# A nanobody against leucyl/phenylalanyl-tRNA--protein transferase

The target was leucyl/phenylalanyl-tRNA--protein transferase from *Laribacter hongkongensis*: MIAWLDEDEPFPPVEQALTEPSGLLAASADLPVSRLVTAYRRGIFPWFNPGEPVLWWSPDPRMVLYPAELHVPRSLEKVLRHRRYTVTVDRAFGSVIRACAAPTPARPASWITPEIISTYSQLYRLGLAHSVETWIDGQLAGGFYGVMIGRMFYGESMFAQAPDASKIAFAHLMRRFAGHGIDMIDCQMHTAHLARFGGREIPRSDFVATVNTLTAQPAPPDLWRWSHCNEPA

The starting nanobody, numbered sequentially along its chain: QWQLVESGGGLVQAGGSLRLSCTASGFFLNSGITGWYRQTAGNEREWVAFIFDDGSTLYADSVKGRFTISRDNAKNTVYLQMNSLKPEDTAVYYCATKTTPERPMLKYWGQGTPVTVSS

Modelled complex:
Amino acid sequence: MIAWLDEDEPFPPVEQALTEPSGLLAASADLPVSRLVTAYRRGIFPWFNPGEPVLWWSPDPRMVLYPAELHVPRSLEKVLRHRRYTVTVDRAFGSVIRACAAPTPARPASWITPEIISTYSQLYRLGLAHSVETWIDGQLAGGFYGVMIGRMFYGESMFAQAPDASKIAFAHLMRRFAGHGIDMIDCQMHTAHLARFGGREIPRSDFVATVNTLTAQPAPPDLWRWSHCNEPA
Amino acid sequence: QWQLVESGGGLVQAGGSLRLSCTASGFFLNSGITGWYRQTAGNEREWVAFIFDDGSTLYADSVKGRFTISRDNAKNTVYLQMNSLKPEDTAVYYCATKTTPERPMLKYWGQGTPVTVSS
Repeated sequence: MIAWLDEDEPFPPVEQALTEPSGLLAASADLPVSRLVTAYRRGIFPWFNPGEPVLWWSPDPRMVLYPAELHVPRSLEKVLRHRRYTVTVDRAFGSVIRACAAPTPARPASWITPEIISTYSQLYRLGLAHSVETWIDGQLAGGFYGVMIGRMFYGESMFAQAPDASKIAFAHLMRRFAGHGIDMIDCQMHTAHLARFGGREIPRSDFVATVNTLTAQPAPPDLWRWSHCNEPA
Repeated sequence: QWQLVESGGGLVQAGGSLRLSCTASGFFLNSGITGWYRQTAGNEREWVAFIFDDGSTLYADSVKGRFTISRDNAKNTVYLQMNSLKPEDTAVYYCATKTTPERPMLKYWGQGTPVTVSS
């Protein structure tokens, strides 16, 4: 049974989520920052269309990526080594999330609503959301954004306006994560797209247990203070 | 070939009732979220009701207590029973279905069925 959540009503246990459609747990009128943070700590995320109620999900199984298991295809490795680009963090969060919200031929209607943009921009100002940008010829060529609570990262959405631009940003972040003890990320974005990088499914119970541990740990210092300028010879 | 077909619209006097139907071909309505929406000229589509795979339902405040969404799996059809109709319910009614978040969100729309409620 799908619960409608009033302002202070807690989420039901994730085990009550539907199996068809997988992971649908609850609905609400809005998504204030406090509810959204509580949801992420519990392994729950919002996904809904404009004009609908907010729908809350916790799928079983859950798609994750372990940064230490990142697979970079040979064609992408050549791009990372030989293309001219700059990767930055938190330079253009607003541009990144709006670009992710823009319609494409594959997605004529975006699920990233103005309410989503507003709420995740508040998370960004609180230091709980981050963007990674790929710049080519001084232009924002691609990127992605996600949520970071403690040592747990939740990938939200990505965009590319030049070939491989989102993949460049993602590979650099995953390598940064592997070097800084970030053990697991949530792949809420197109799991088939990220499966090529070594993403895999785990039981929701294992995911939630890991999330509980990782969200309680402090983030590594300076995790989000870096850039990379790629100037091949 | 995946299709949704809405039917059952028409002209009705205020206080009257109407039942809309949404029939799917090429896929089953018991494997997603099916919803009814309505649209008046010059406005965005407004969500009306959802029915979920377990049979649970949600309604917009403007229709709660007057409208009932239901599903007949044998006929692969979702219904919207509209009672105590008001002139404000005049709109083109659409059904749509969507899948889980592990796949690209697919929204299959029908052509719409017009409903006019006269005062």

All structures and outcomes described here were model predictions, not experimental results.

## 1. T100P + P101T + M105L

In the predictions, T100P + P101T + M105L appeared neutral, and the starting nanobody remained the working design. In its CDR3 loop, P101 rested against target W47 and W57, M105 lay against target W47 and N49, and T100 grazed that same W47. The variant could not be placed reliably, so its contacts were unknown.

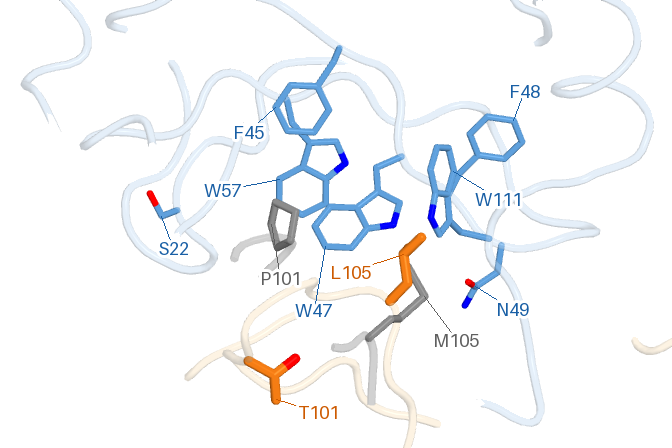
M105L and P101T near target W47, N49 and W57, with old side chains gray, new ones orange and target residues blue. Here and below, any dashes link polar atoms that lie close in one sampled model; a bond that most other predictions lack is treated as absent in the text.

## 2. T99Y + T100H

After T99Y + T100H, the binder was predicted to hold the target more loosely than the working design did. Neither CDR3 threonine had made much contact. Two rings may have been hard to accommodate, but the variant's pose was too uncertain to tell.

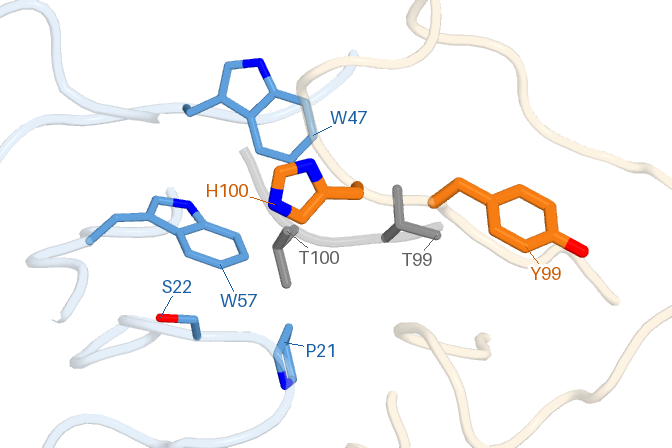
T99Y and T100H with target P21, S22, W47 and W57.

## 3. D54V + P101I

D54V + P101I came down to poorer predicted binding. In CDR2, D54 had hydrogen-bonded to the backbone of target M1 and touched target L18. A valine side chain cannot form that bond, although without a dependable pose its effect could not be separated from that of replacing the CDR3 proline.

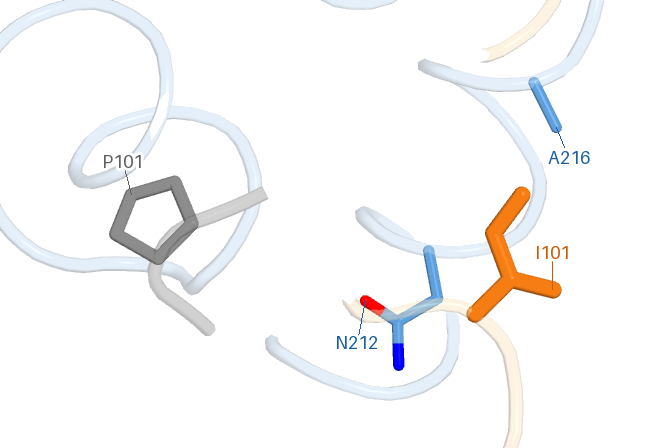
P101I near target N212 and A216, with the old binder laid onto the new pose.

## 4. P101V + M105W

The computed outcome for P101V + M105W, relative to the working design, was a loss. Both original residues had leaned on target W47. A bulky tryptophan might have crowded that aromatic surface, but no trustworthy pose emerged to support the idea.

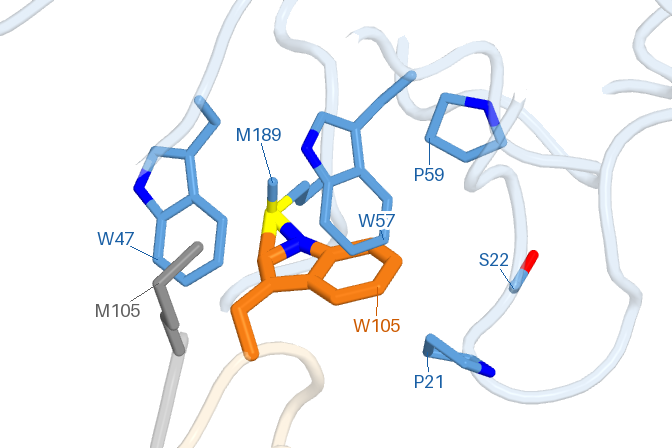
M105W near target W47, W57 and M189, with the old binder superimposed on the new pose.

## 5. E102V + M105F

With E102V + M105F introduced, the predicted verdict was impairment. Binder E102 had only brushed target T191, while M105 had offered a flexible chain to target W47 and N49. The pair removed a charge and added a rigid ring, and the resulting contacts were unresolved.

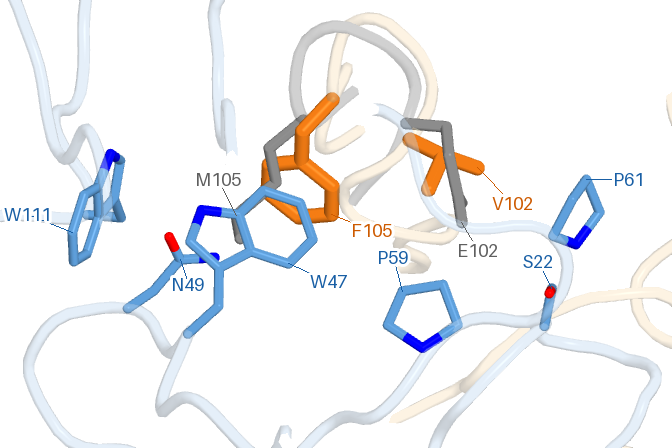
E102V and M105F with target W47, N49 and W111.

## 6. P101T

The P101T variant was by far the stronger predicted binder and became the working design. Unlike the proline, T101 made no steady contact with the target. Its neighbour T100 took over the packing against target W47 and W57, and binder K98 gained a hydrogen bond to target N49, although binder I33 lost contact with target L24.

The benefit was probably indirect: proline restricts the backbone, and removing it may have let CDR3 settle differently. The same change had brought no gain in variant 1, where its companions apparently masked it.

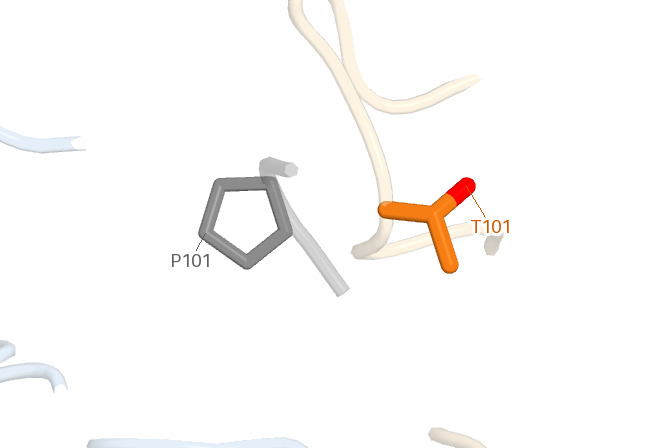
P101T, with the old binder laid onto the new pose and no target residue near enough to draw.

## 7. S31I + D53S + K107H

In the model, S31I + D53S + K107H appeared to strengthen binding, and all three were carried forward. In CDR1, I31 packed against target E20, which serine had scarcely reached. In CDR2, D53 had lain against E20, whereas S53 hydrogen-bonded to its backbone. In CDR3, H107 exchanged the lysine's salt bridge with target E52 for a hydrogen bond and added contact with target N49. Binder R103 also gained a hydrogen bond to target Q188.

Removing an acid beside E20 plausibly eased repulsion, but no single change could be credited.

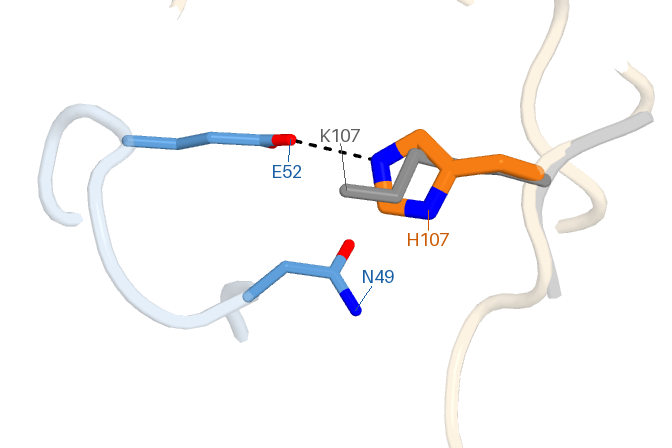
K107H beside target N49 and E52.

## 8. I31E + S56F

After I31E + S56F, the modelled hold on the target was far looser than the working design's. Binder E31 put a negative charge close to target E20, where isoleucine had packed. Binder S56 had touched target M1 and hydrogen-bonded to the backbone of target I2, while F56 merely lay against I2. The bond from binder D54 to the M1 backbone disappeared too. Repulsion and lost backbone recognition were both likely causes.

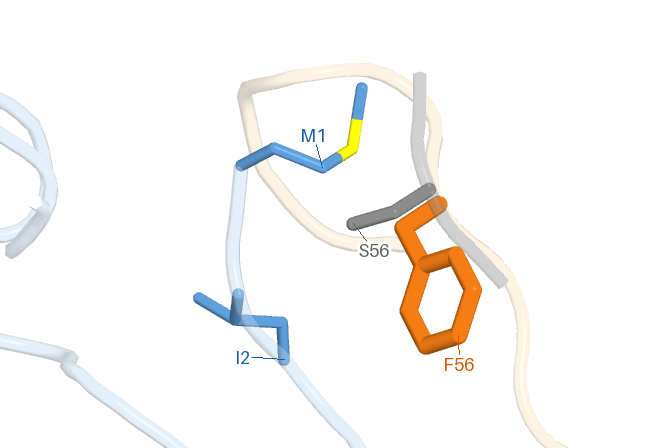
S56F beside target M1 and I2.

## 9. M105L

M105L alone resulted in poorer predicted binding. The methionine had fitted against target W47, F48 and W57, with its backbone hydrogen-bonded to target N49. Leucine touched W47, F48 and N49 but lost both W57 and the hydrogen bond, and binder R103 lost its bond to target Q188. The longer, unbranched chain seemed better suited to this aromatic patch, at least with the rest of the loop unchanged.

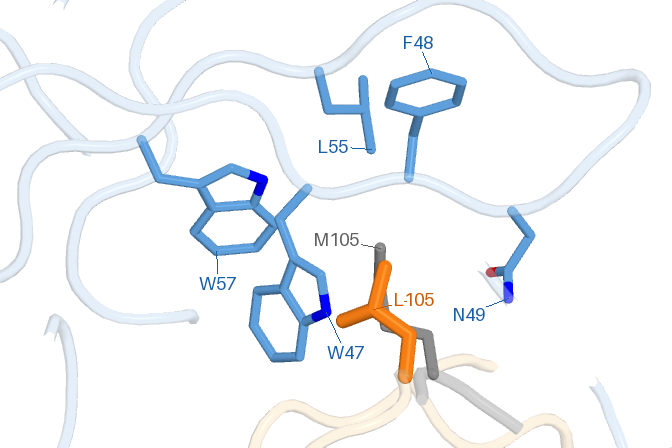
M105L among target W47, F48, N49 and W57.

## 10. L58I + T100P + M105L

Against the working design, the computed outcome for L58I + T100P + M105L was a draw. Binder I58 kept the leucine's contact with target W4 and added target P53, while P100 covered target P21, W47 and W57 as threonine had. Binder L105 lost target F48 and W57 but retained the backbone bond to N49. New CDR2 contacts with target I2 and L55 may have helped offset the cost of M105L. The changes were not kept.

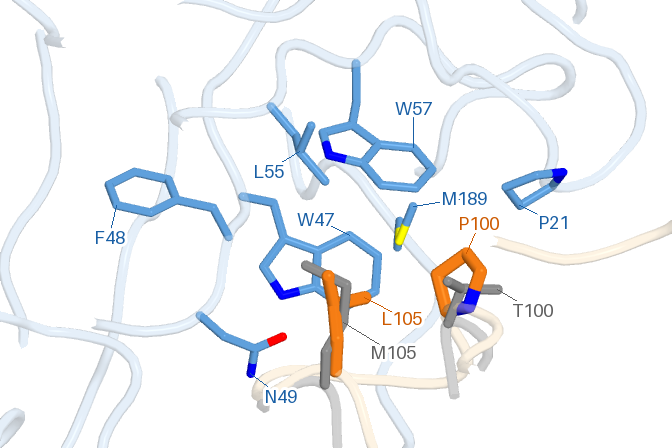
T100P and M105L with target P21, W47, F48 and W57.

## 11. F28D + P104L

With F28D + P104L introduced, the predicted verdict was a slight improvement, and this became the working design. Position 28 in CDR1 made no steady target contact before or after. In CDR3, P104 had touched target R107, A109, S110 and W111, of which leucine kept only R107. Binder K98 and E102 gained packing against target E52 and T191, respectively, while some contacts with target E20, P21 and W57 lapsed. This mixed exchange did not clearly explain the small gain.

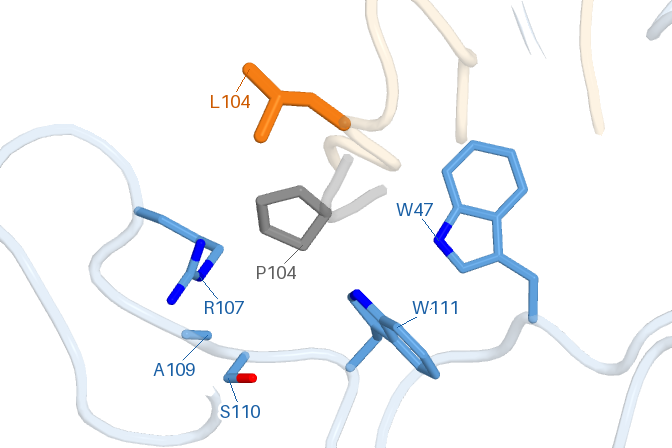
P104L near target R107, A109, S110 and W111.

## 12. T100P

The T100P variant was predicted to be neither stronger nor weaker than the working design, which was retained. Proline preserved the threonine's packing against target W47 and W57 and added target P21, while contacts elsewhere were both gained and lost. The threonine hydroxyl therefore seemed dispensable.

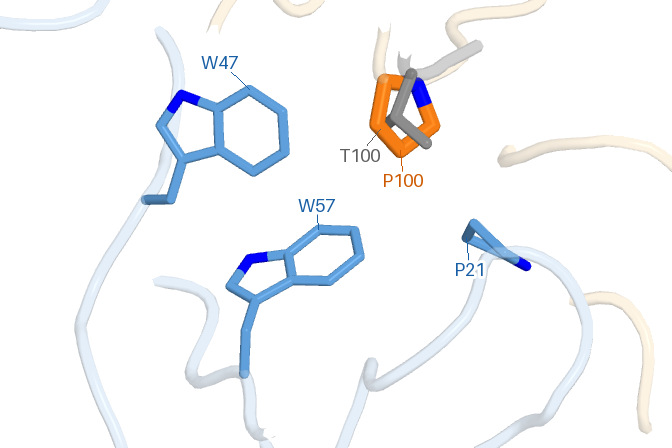
T100P beside target P21, W47 and W57.

## 13. D28P + T100A + M105L

By computation, D28P + T100A + M105L appeared neutral and was not adopted. Binder position 28 still had no steady contact, and the smaller A100 kept target W47 but lost W57. Binder L105 gave up target F48, yet held W47 and W57 and made a backbone hydrogen bond to N49. As in variant 10, leucine was tolerated alongside other changes, with that bond present.

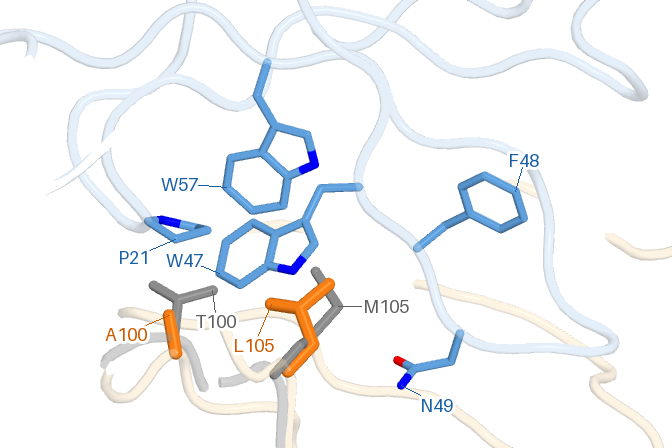
T100A and M105L with target W47, F48, N49 and W57.

## 14. F50H

After F50H, the binder was expected to hold the target far more loosely than the working design did. Histidine touched target E52 and P53, as the CDR2 phenylalanine had, but the pose shifted. Hydrogen bonds from binder S56 to the target I2 backbone and from binder K98 to target N49 were lost. The larger, nonpolar ring probably helped seat the binder so that these other bonds could form.

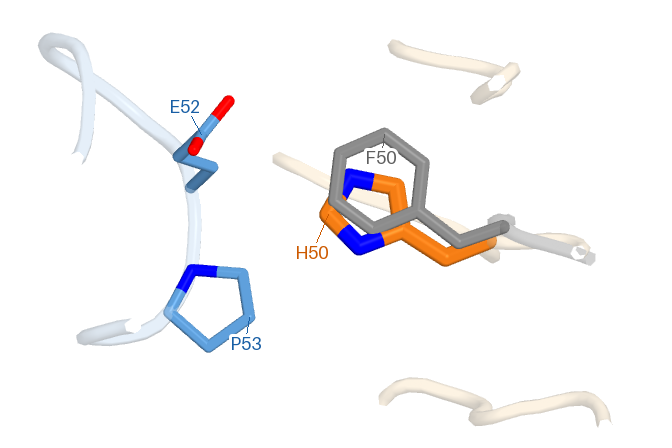
F50H beside target E52 and P53.

## 15. I31F + M105N

I31F + M105N amounted to much poorer predicted binding. Binder F31 packed against target E20, which I31 by then only grazed. Binder N105 kept target W47 and F48 and engaged N49, but lost the methionine's contact with W57. Binder S56 and K98 again lost their hydrogen bonds. A polar amide among aromatic rings may have been costly to strip of water, though F31 could have shared the blame.

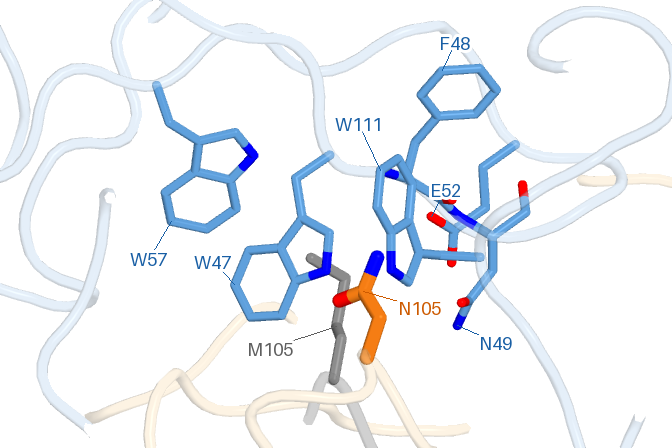
M105N among target W47, F48, N49 and W57.

## 16. F50R + K98T

The modelled outcome for F50R + K98T, compared with the working design, was a large loss. Binder R50 formed a salt bridge with target E52 in place of the phenylalanine's packing against E52 and P53. Binder T98 made no lasting contact, whereas lysine had both bridged to E52 and hydrogen-bonded to target N49. A relocated salt bridge apparently could not replace what the two original residues supplied.

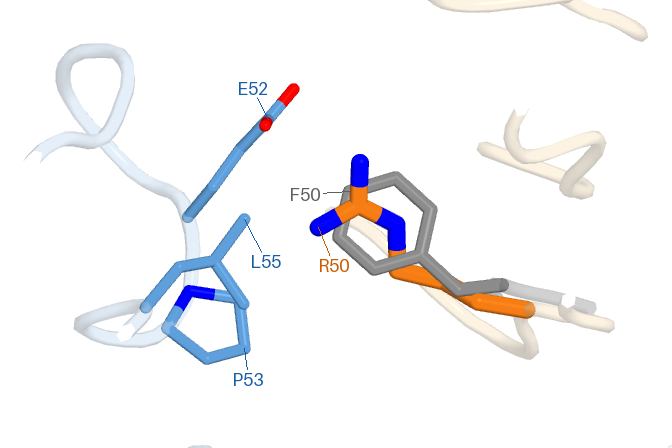
F50R with target E52, P53 and L55.

## 17. R103G

With R103G introduced, the predicted verdict was no appreciable change, and the working design stood. The CDR3 arginine had hydrogen-bonded to target Q188 and the backbone of target C187, and packed against Q188 and T191. Glycine only skimmed target W47 and T191, while binder E102 gained a bond to the target A192 backbone. Either that bond compensated, or the arginine's contacts had contributed little overall.

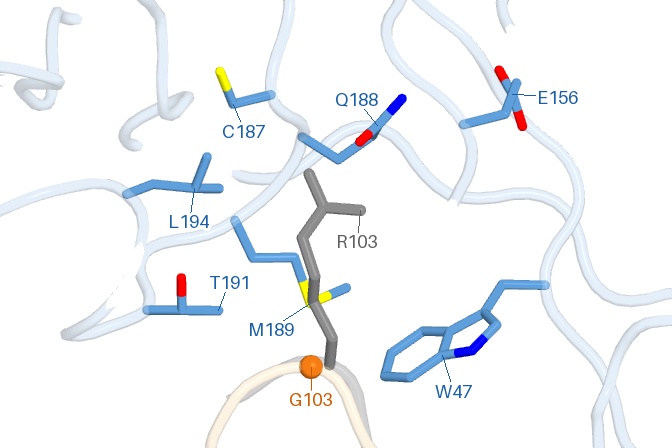
R103G near target W47, C187, Q188 and T191.

## The final design and what the target favored

The best design was variant 11, carrying F28D + S31I + D53S + P101T + P104L + K107H. It was predicted to bind far better than the starting nanobody, with a confidently modelled interface.

Its sequence: QWQLVESGGGLVQAGGSLRLSCTASGFDLNIGITGWYRQTAGNEREWVAFIFSDGSTLYADSVKGRFTISRDNAKNTVYLQMNSLKPEDTAVYYCATKTTTERLMLHYWGQGTPVTVSS

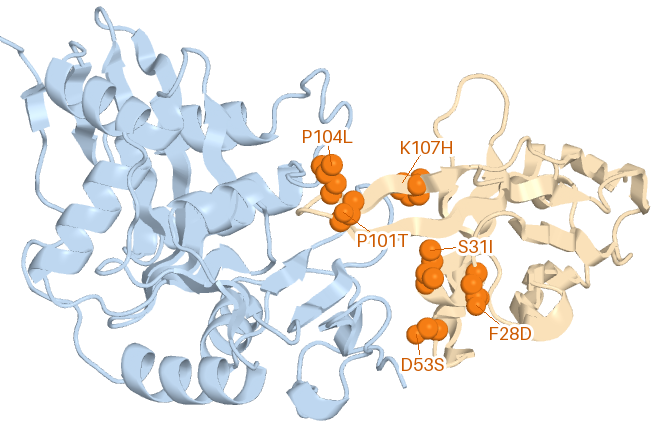
The final complex, with the target pale blue, the binder pale orange and side chains that differ from the start as orange spheres.

At the target's aromatic patch of W47, F48 and W57, the predictions favored a compact binder residue at 100 and methionine at 105. Leucine at 105 was tolerated only with other changes, and aromatic or amide replacements appeared only in losing pairs. Threonine in place of proline at 101 gave the largest gain, probably through loop shape.

Around target N49, E52 and P53, they favored phenylalanine at binder position 50, with Y37, K98 and H107 as polar partners and the binder's own W47 packing alongside. Near target M1, I2 and E20, they favored small hydrogen-bonding residues able to reach the backbone: binder S53, D54 and S56. Binder I33, F52 and L58 supplied nonpolar contacts nearby, whereas R103 was dispensable.

The predictions argued most directly against histidine at binder position 50. On the evidence of combined changes, they also disfavored arginine at 50 with loss of K98, an acid at 31 facing target E20, and nonpolar replacements for binder D54 or S56.